Designing a minibinder against a bacterial FCP1 homology domain protein

A tryptophan, the largest of the side chains, sits on a helix at one edge of the site on this target, a bacterial FCP1 homology domain-containing protein. A leucine and a phenylalanine lie nearby, and loops, including the C-terminal tail, supply most of the remaining surface.

Target sequence: MSQIAYYQPVRPVINKLFDWARLTQFLQPRNHLEANRVIYVDVDDTLIRTYGTKQIPMPASAEFVRRMHTAGHTLYCWSRGGGDYACEVATSLDIADCFVAFLPKPDVVLDDRGADLLDYCVVVLPANASNH

The starting binder had 63 residues and met the site with two helices: DEEFLRRQLRQFRQWRRQHRLNIRYYQKLREREGSDRHDAYIEEEQIRVAILEILIRIIEALF

Computed backbone of the complex, before any changes:
């Protein structure tokens, strides 16, 4: 009786749940950002998702912005829709004060690295914002 | 339950994509510095990608 409870039905279930939690903890992306980094934060599909005329906030991204601001990083918000649009969205999410400026995304970049200009930037996907 | 598995699959795909971006980042730093000090970070990220690829294949086989 004790061998069954100790060996078979209870232990495998507990071990399975414990192993899954440890495995997923290990697999989570984490990034140890150095202090005082400069961070650019996108608007569409990052701070909000748009469905027709409806804009839905992405709370994990807003929390990422607040954490990075509190940690002392320098944040810029930028958008293909322009700096005024970026500011409007950030204001609607009550995170505008976290940003130094609101910028359009560039149409032309004069840079010796060309398409590789972001090679030395950490990229954080919005789906993983809560892990950083 | 199918919805749980679909959520897990989406999460693991996003985690794998993030780890691949991290590998590229460390590889670029290694190229610039000419040093092997990032090799351990690269290896750790590659292990995570390999495990995620296995888990993703297992979950995909259920659909």

Every structure and outcome here was computed, and none was measured in an experiment. Each variant was made from the best design so far and compared with it.

1. The variant with R to K at position 24 was predicted to be an equivalent binder. On the first helix, binder R24 had formed salt bridges with target D116 and D119. Lysine kept the positive charge but held no steady contact, which suggested that these bridges contributed little. The starting design was retained.

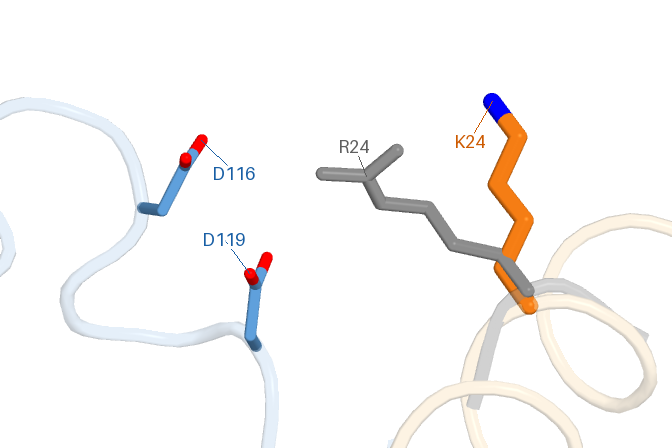
R to K at position 24 beside target D116 and D119, with the old side chain in gray, the new one in orange and target residues in blue. Dashes in these pictures mark polar contacts in a single prediction; a bond that most other predictions lack is treated as absent in the text.

2. With Q to E at position 18 and R to Q at position 32, both on the first helix, the binder was a far weaker predicted hit. Binder Q18 had hydrogen bonded to target N128 and the backbone of V123 and L125, while resting against P29, L125, N128 and H132. Binder R32 had lain against target Y120. The variant could not be placed reliably. Glutamate lacks the amide hydrogens that glutamine donates, a plausible cause, but the two changes were not separated. Both were dropped.

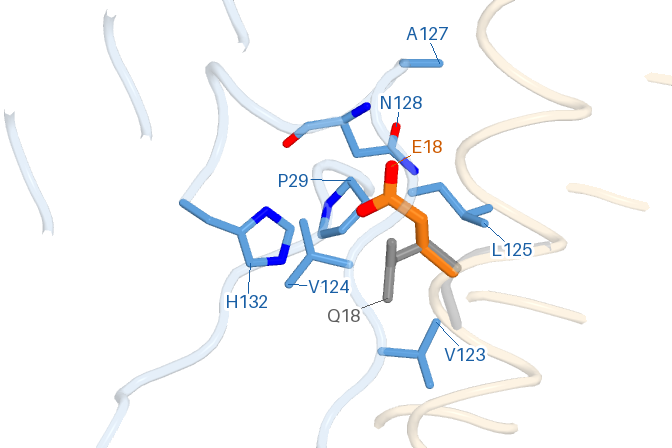
Q to E at position 18, laid onto the earlier pose among target P29, V123, L125, N128 and H132.

3. Applied to the first helix, F to I at position 12 was predicted to benefit binding. The phenylalanine had rested on target W20 and T24, whereas the smaller isoleucine made no lasting contact. The contacts did not explain the gain, though evidently the aromatic ring was dispensable. This variant became the best design so far.

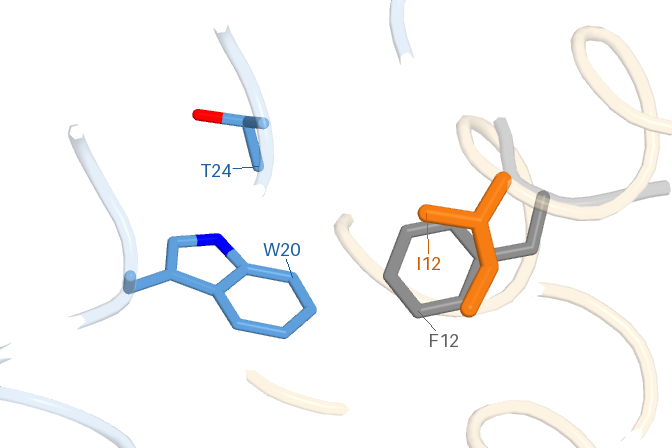
F to I at position 12, with target W20 and T24.

4. Changing Y to K at position 25 gave a much looser binder in the prediction. Binder Y25, on the first helix, had covered target Y120, C121 and V122, and with lysine no dependable pose emerged. A flexible, charged chain was probably a poor substitute for a broad ring on this largely nonpolar stretch. Tyrosine stayed.

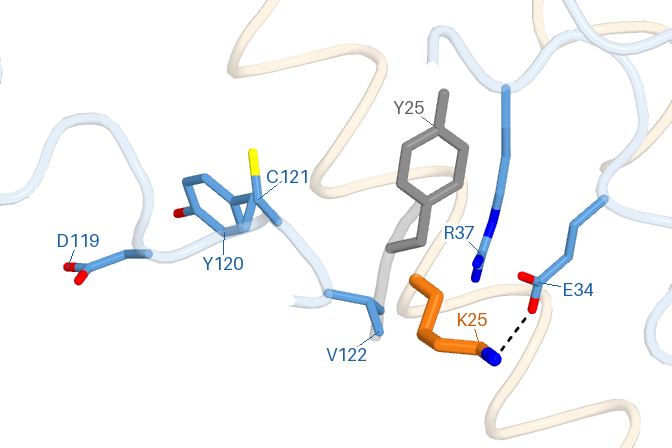
Y to K at position 25, with target Y120, C121, V122 and their neighbors.

5. On this prediction, N to D at position 22 together with L to I at position 52 would make binding stronger. On the first helix, binder N22 had only grazed target V123. The aspartate lay against target H32 and hydrogen bonded to it, and binder Y26 gained the same two interactions. On the second helix, isoleucine touched target L27 as leucine had. A carboxylate is a good partner for histidine, so the new bonds offered a reasonable explanation, although neither change was tested alone. Both were carried forward, joining I12.

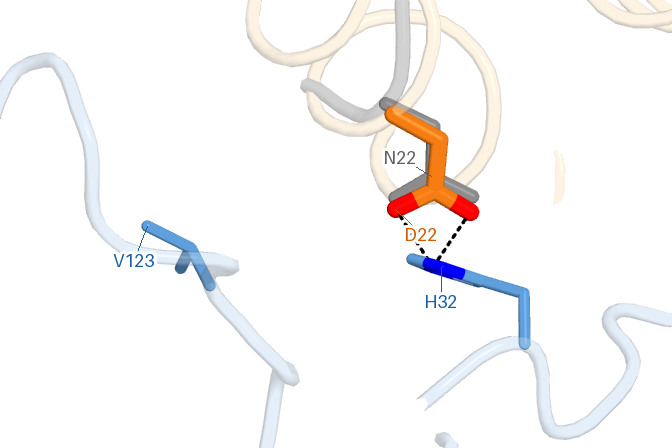
N to D at position 22, with target H32 and V123.

6. The variant with R to K at position 24 and I to W at position 52 was predicted to be severely impaired. Lysine again gave up the salt bridge to target D119. Tryptophan reached target T24 as well as L27, and binder I12 and W15 picked up contacts with target W20 and N128, respectively. However, binder W15 lost target L27, Q18 lost H132, and R48 lost its packing against F26. Since the lysine had been neutral in an earlier design, crowding by the tryptophan was the likelier cause. Neither change was kept.

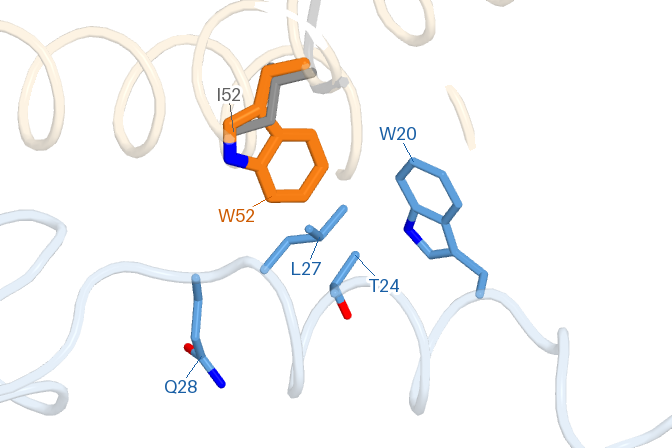
I to W at position 52, with target W20, T24, L27 and Q28.

7. With Q to N at position 8 and R to Q at position 32, the binder was a weaker predicted hit. In the best design so far, Q8 on the first helix both touched target W20 and hydrogen bonded to it. Asparagine, one carbon shorter, kept only the touch, and binder L55 also lost W20. Glutamine at 32 stayed against target Y120 and removed a positive charge from near target R113. Poorer engagement of W20 may have mattered, but the paired changes left this uncertain, and both were discarded.

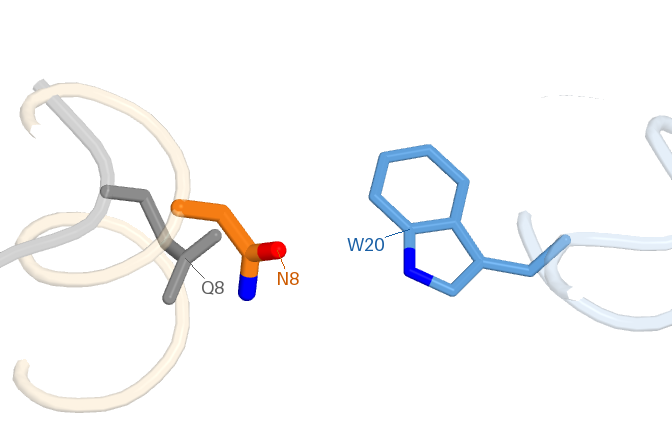
Q to N at position 8, with target W20.

8. Applied to the second helix, E to T at position 44 was predicted to be detrimental to binding. The glutamate had only brushed target R30, while threonine settled against target F26. Elsewhere, binder D22 and Y26 lost their hydrogen bonds to target H32. One new nonpolar contact apparently did not repay that loss, and the glutamate may also have offered useful negative charge near R30. It was retained.

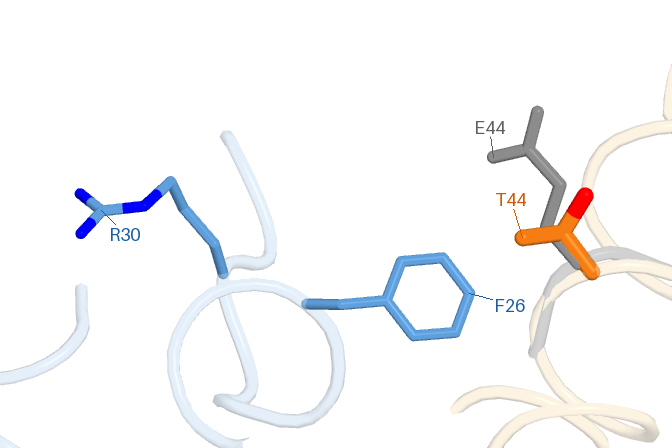
E to T at position 44, with target F26 and R30.

9. Changing R to H at position 48 and I to T at position 51 gave a far looser modelled binder. From the second helix, binder R48 had stretched across target F26 and L27 and hydrogen bonded to the F26 backbone. Histidine kept only the packing against F26. Threonine still met target L27, but with less nonpolar surface than isoleucine. Binder E45 gained a hydrogen bond to target H32, while L55 lost target W20. Either change could have weakened the hold on this hydrophobic patch, and neither was adopted.

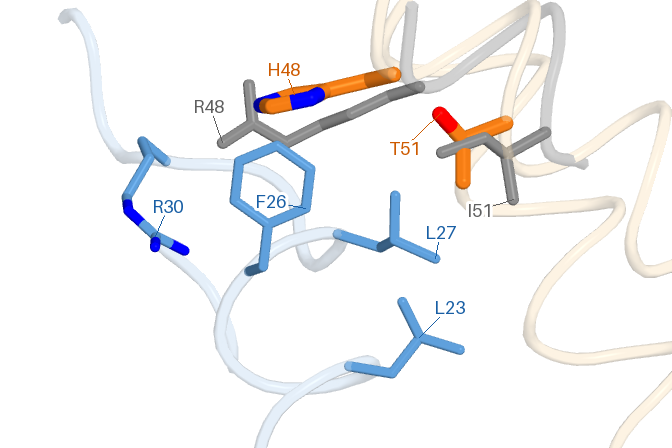
R to H at position 48 and I to T at position 51, with target L23, F26, L27 and R30.

10. On this prediction, Y to F at position 25 would make binding much weaker. The binder shifted, and the ring lay against target R37 and V122, having left Y120 and C121. Binder Q14 lost target A127 and N128, and binder R17 lost L125. Only a hydroxyl had been removed, and it had shown no hydrogen bond to the target, so the contacts left the shift unexplained. Taken with the lysine result, this suggested a preference for tyrosine itself, which stayed.

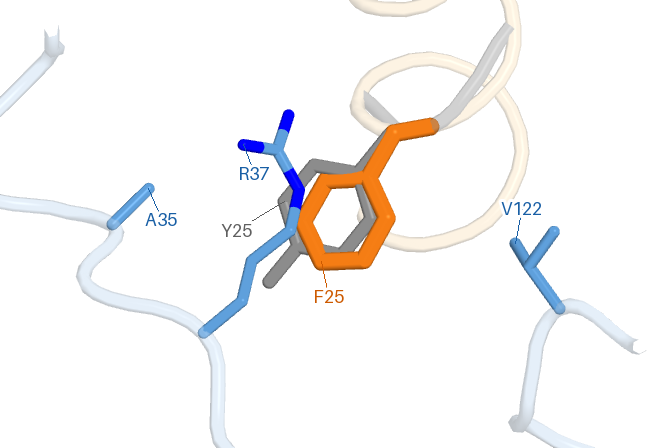
Y to F at position 25, with the old binder laid onto the new pose near target A35, R37 and V122.

11. The variant with L to R at position 21 and K to Y at position 28, both on the first helix, was predicted to be badly impaired. Binder L21 had sat on target V123 and L125, whereas arginine just skimmed D119 and V123. Tyrosine at 28 traded a salt bridge with target D119 for packing on Y120. The pose moved, gaining contacts with target F26, H32 and E34 but releasing L125, A127 and N128 from binder Q14 and R17. A hydrophobic match and a charge pair had gone together, so the blame could not be divided. Both changes were dropped.

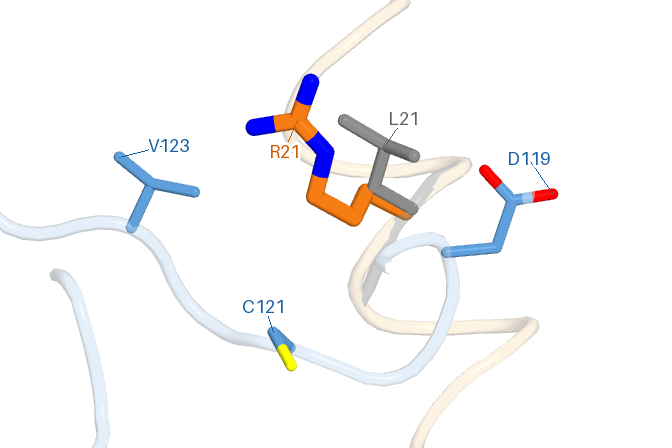
L to R at position 21, with the old binder laid onto the new pose near target D119, C121 and V123.

12. With Q to R at position 8 and Q to F at position 18, the binder was a much weaker predicted hit. No trustworthy pose was found. Binder Q8 had bonded to target W20, and Q18 to target N128 and the tail backbone. Phenylalanine is bulkier and cannot make those bonds. Both variants that altered position 18 lost their pose, pointing to a need for its amide, though each carried a second change. The glutamines stayed.

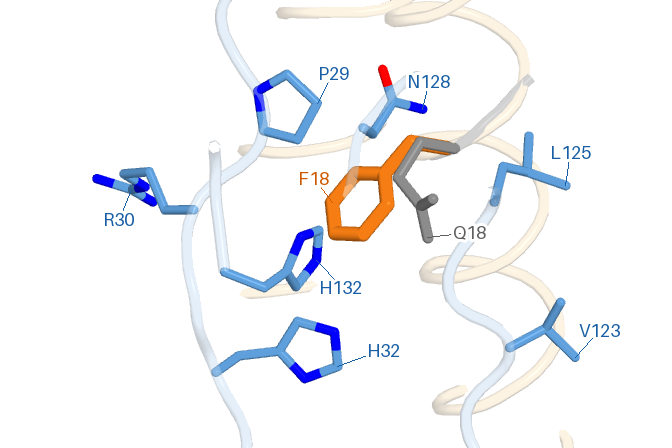
Q to F at position 18, laid onto the earlier pose among target P29, V123, L125, N128 and H132.

13. Applied alone, R to A at position 48 was predicted to be highly detrimental. Alanine scarcely reached target L27 and lost both the packing and the backbone hydrogen bond at F26. Binder L55 again left target W20. Arginine's long chain and hydrogen-bonding tip seemed to outweigh any repulsion from nearby target R30, consistent with the histidine variant. Arginine was kept.

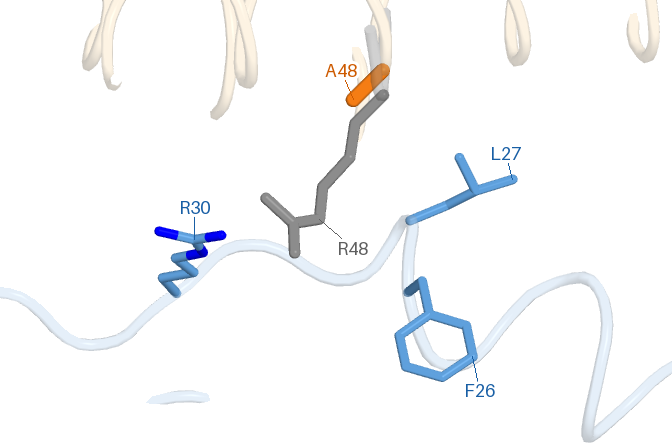
R to A at position 48, with target F26, L27 and R30.

14. Changing W to N at position 15 gave a much looser binder in the model. From the first helix, binder W15 had spanned target T24, L27, Q28 and P29, and asparagine reached only P29. Binder Q14 and Q18 lost their hydrogen bonds to target N128, despite gains elsewhere that included a salt bridge from binder E45 to target R30. The large ring probably both filled this surface and held its neighbors in position. It stayed.

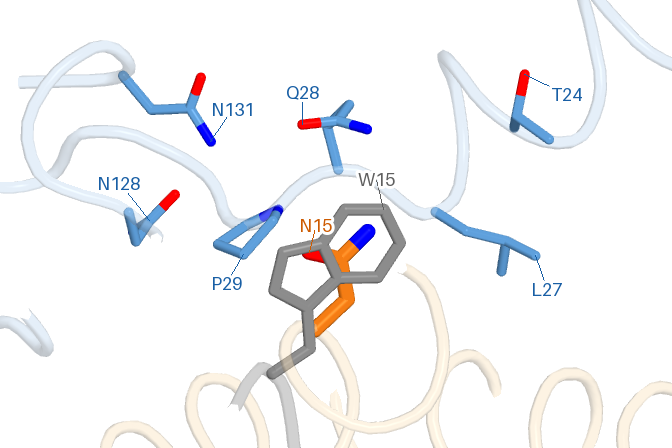
W to N at position 15, with target T24, L27, Q28, P29 and N128.

15. On this prediction, K to D at position 28 would make binding far weaker. Binder K28 had formed a salt bridge with target D119, which the aspartate hardly touched. The hydrogen bonds from binder D22 and Y26 to target H32 also vanished. Losing the charge pair, as the tyrosine variant had, was a likely cause, perhaps worsened here by repulsion between two acids. Lysine was retained.

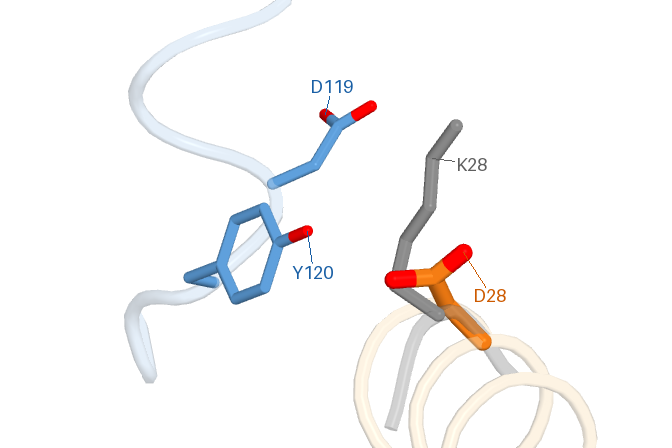
K to D at position 28, with target D119 and Y120.

16. The variant with R to F at position 32 was predicted to be an equivalent binder. Phenylalanine rested on target Y120 as arginine had, and removing the positive charge near target R113 brought no clear benefit. This position appeared to accept quite different side chains. The best design so far was unchanged.

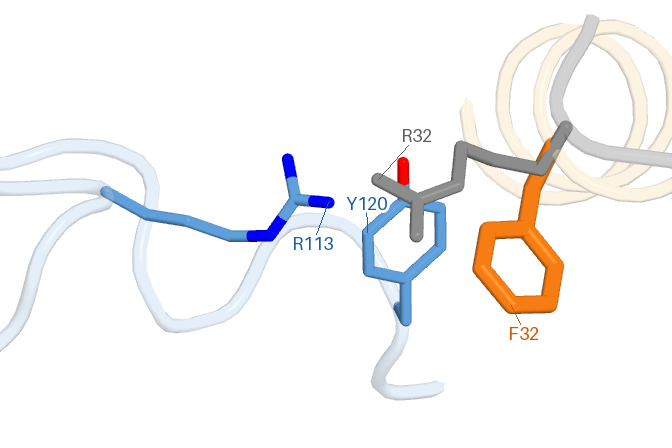
R to F at position 32, with target R113 and Y120.

The best design overall came from variant 5 and carried F to I at position 12, N to D at position 22 and L to I at position 52. It had a confidently modelled interface and was predicted to bind better than the start.

Final sequence: DEEFLRRQLRQIRQWRRQHRLDIRYYQKLREREGSDRHDAYIEEEQIRVAIIEILIRIIEALF

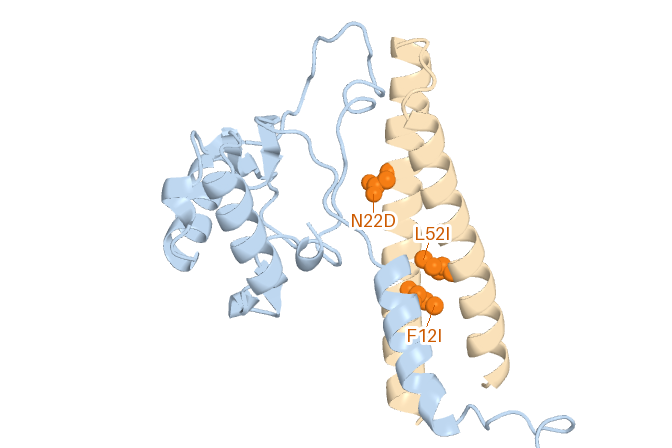
The final complex, with the target in pale blue, the binder in pale orange and the side chains that differ from the start as orange spheres.

The predictions favored a binder that held both the target's hydrophobic helix and its tail. The clearest requirements were a large ring at binder position 15 across target T24, L27, Q28 and P29, tyrosine at 25 on target Y120 to V122, a positive side chain at 28 for target D119, and a long hydrogen bond donor at 48 for target F26. Glutamate at 44 was also preferred to threonine.

Paired changes gave less certain support for glutamine at binder positions 8 and 18, leucine at 21, aspartate at 22 facing target H32, and moderately sized aliphatic residues at 51 and 52 on target L27. Position 12 did better with isoleucine than phenylalanine, while 24 tolerated lysine and 32 tolerated phenylalanine. The predictions argued against shrinking W15 or R48, removing the hydroxyl of Y25, placing an acid opposite target D119, and probably adding bulk at position 52.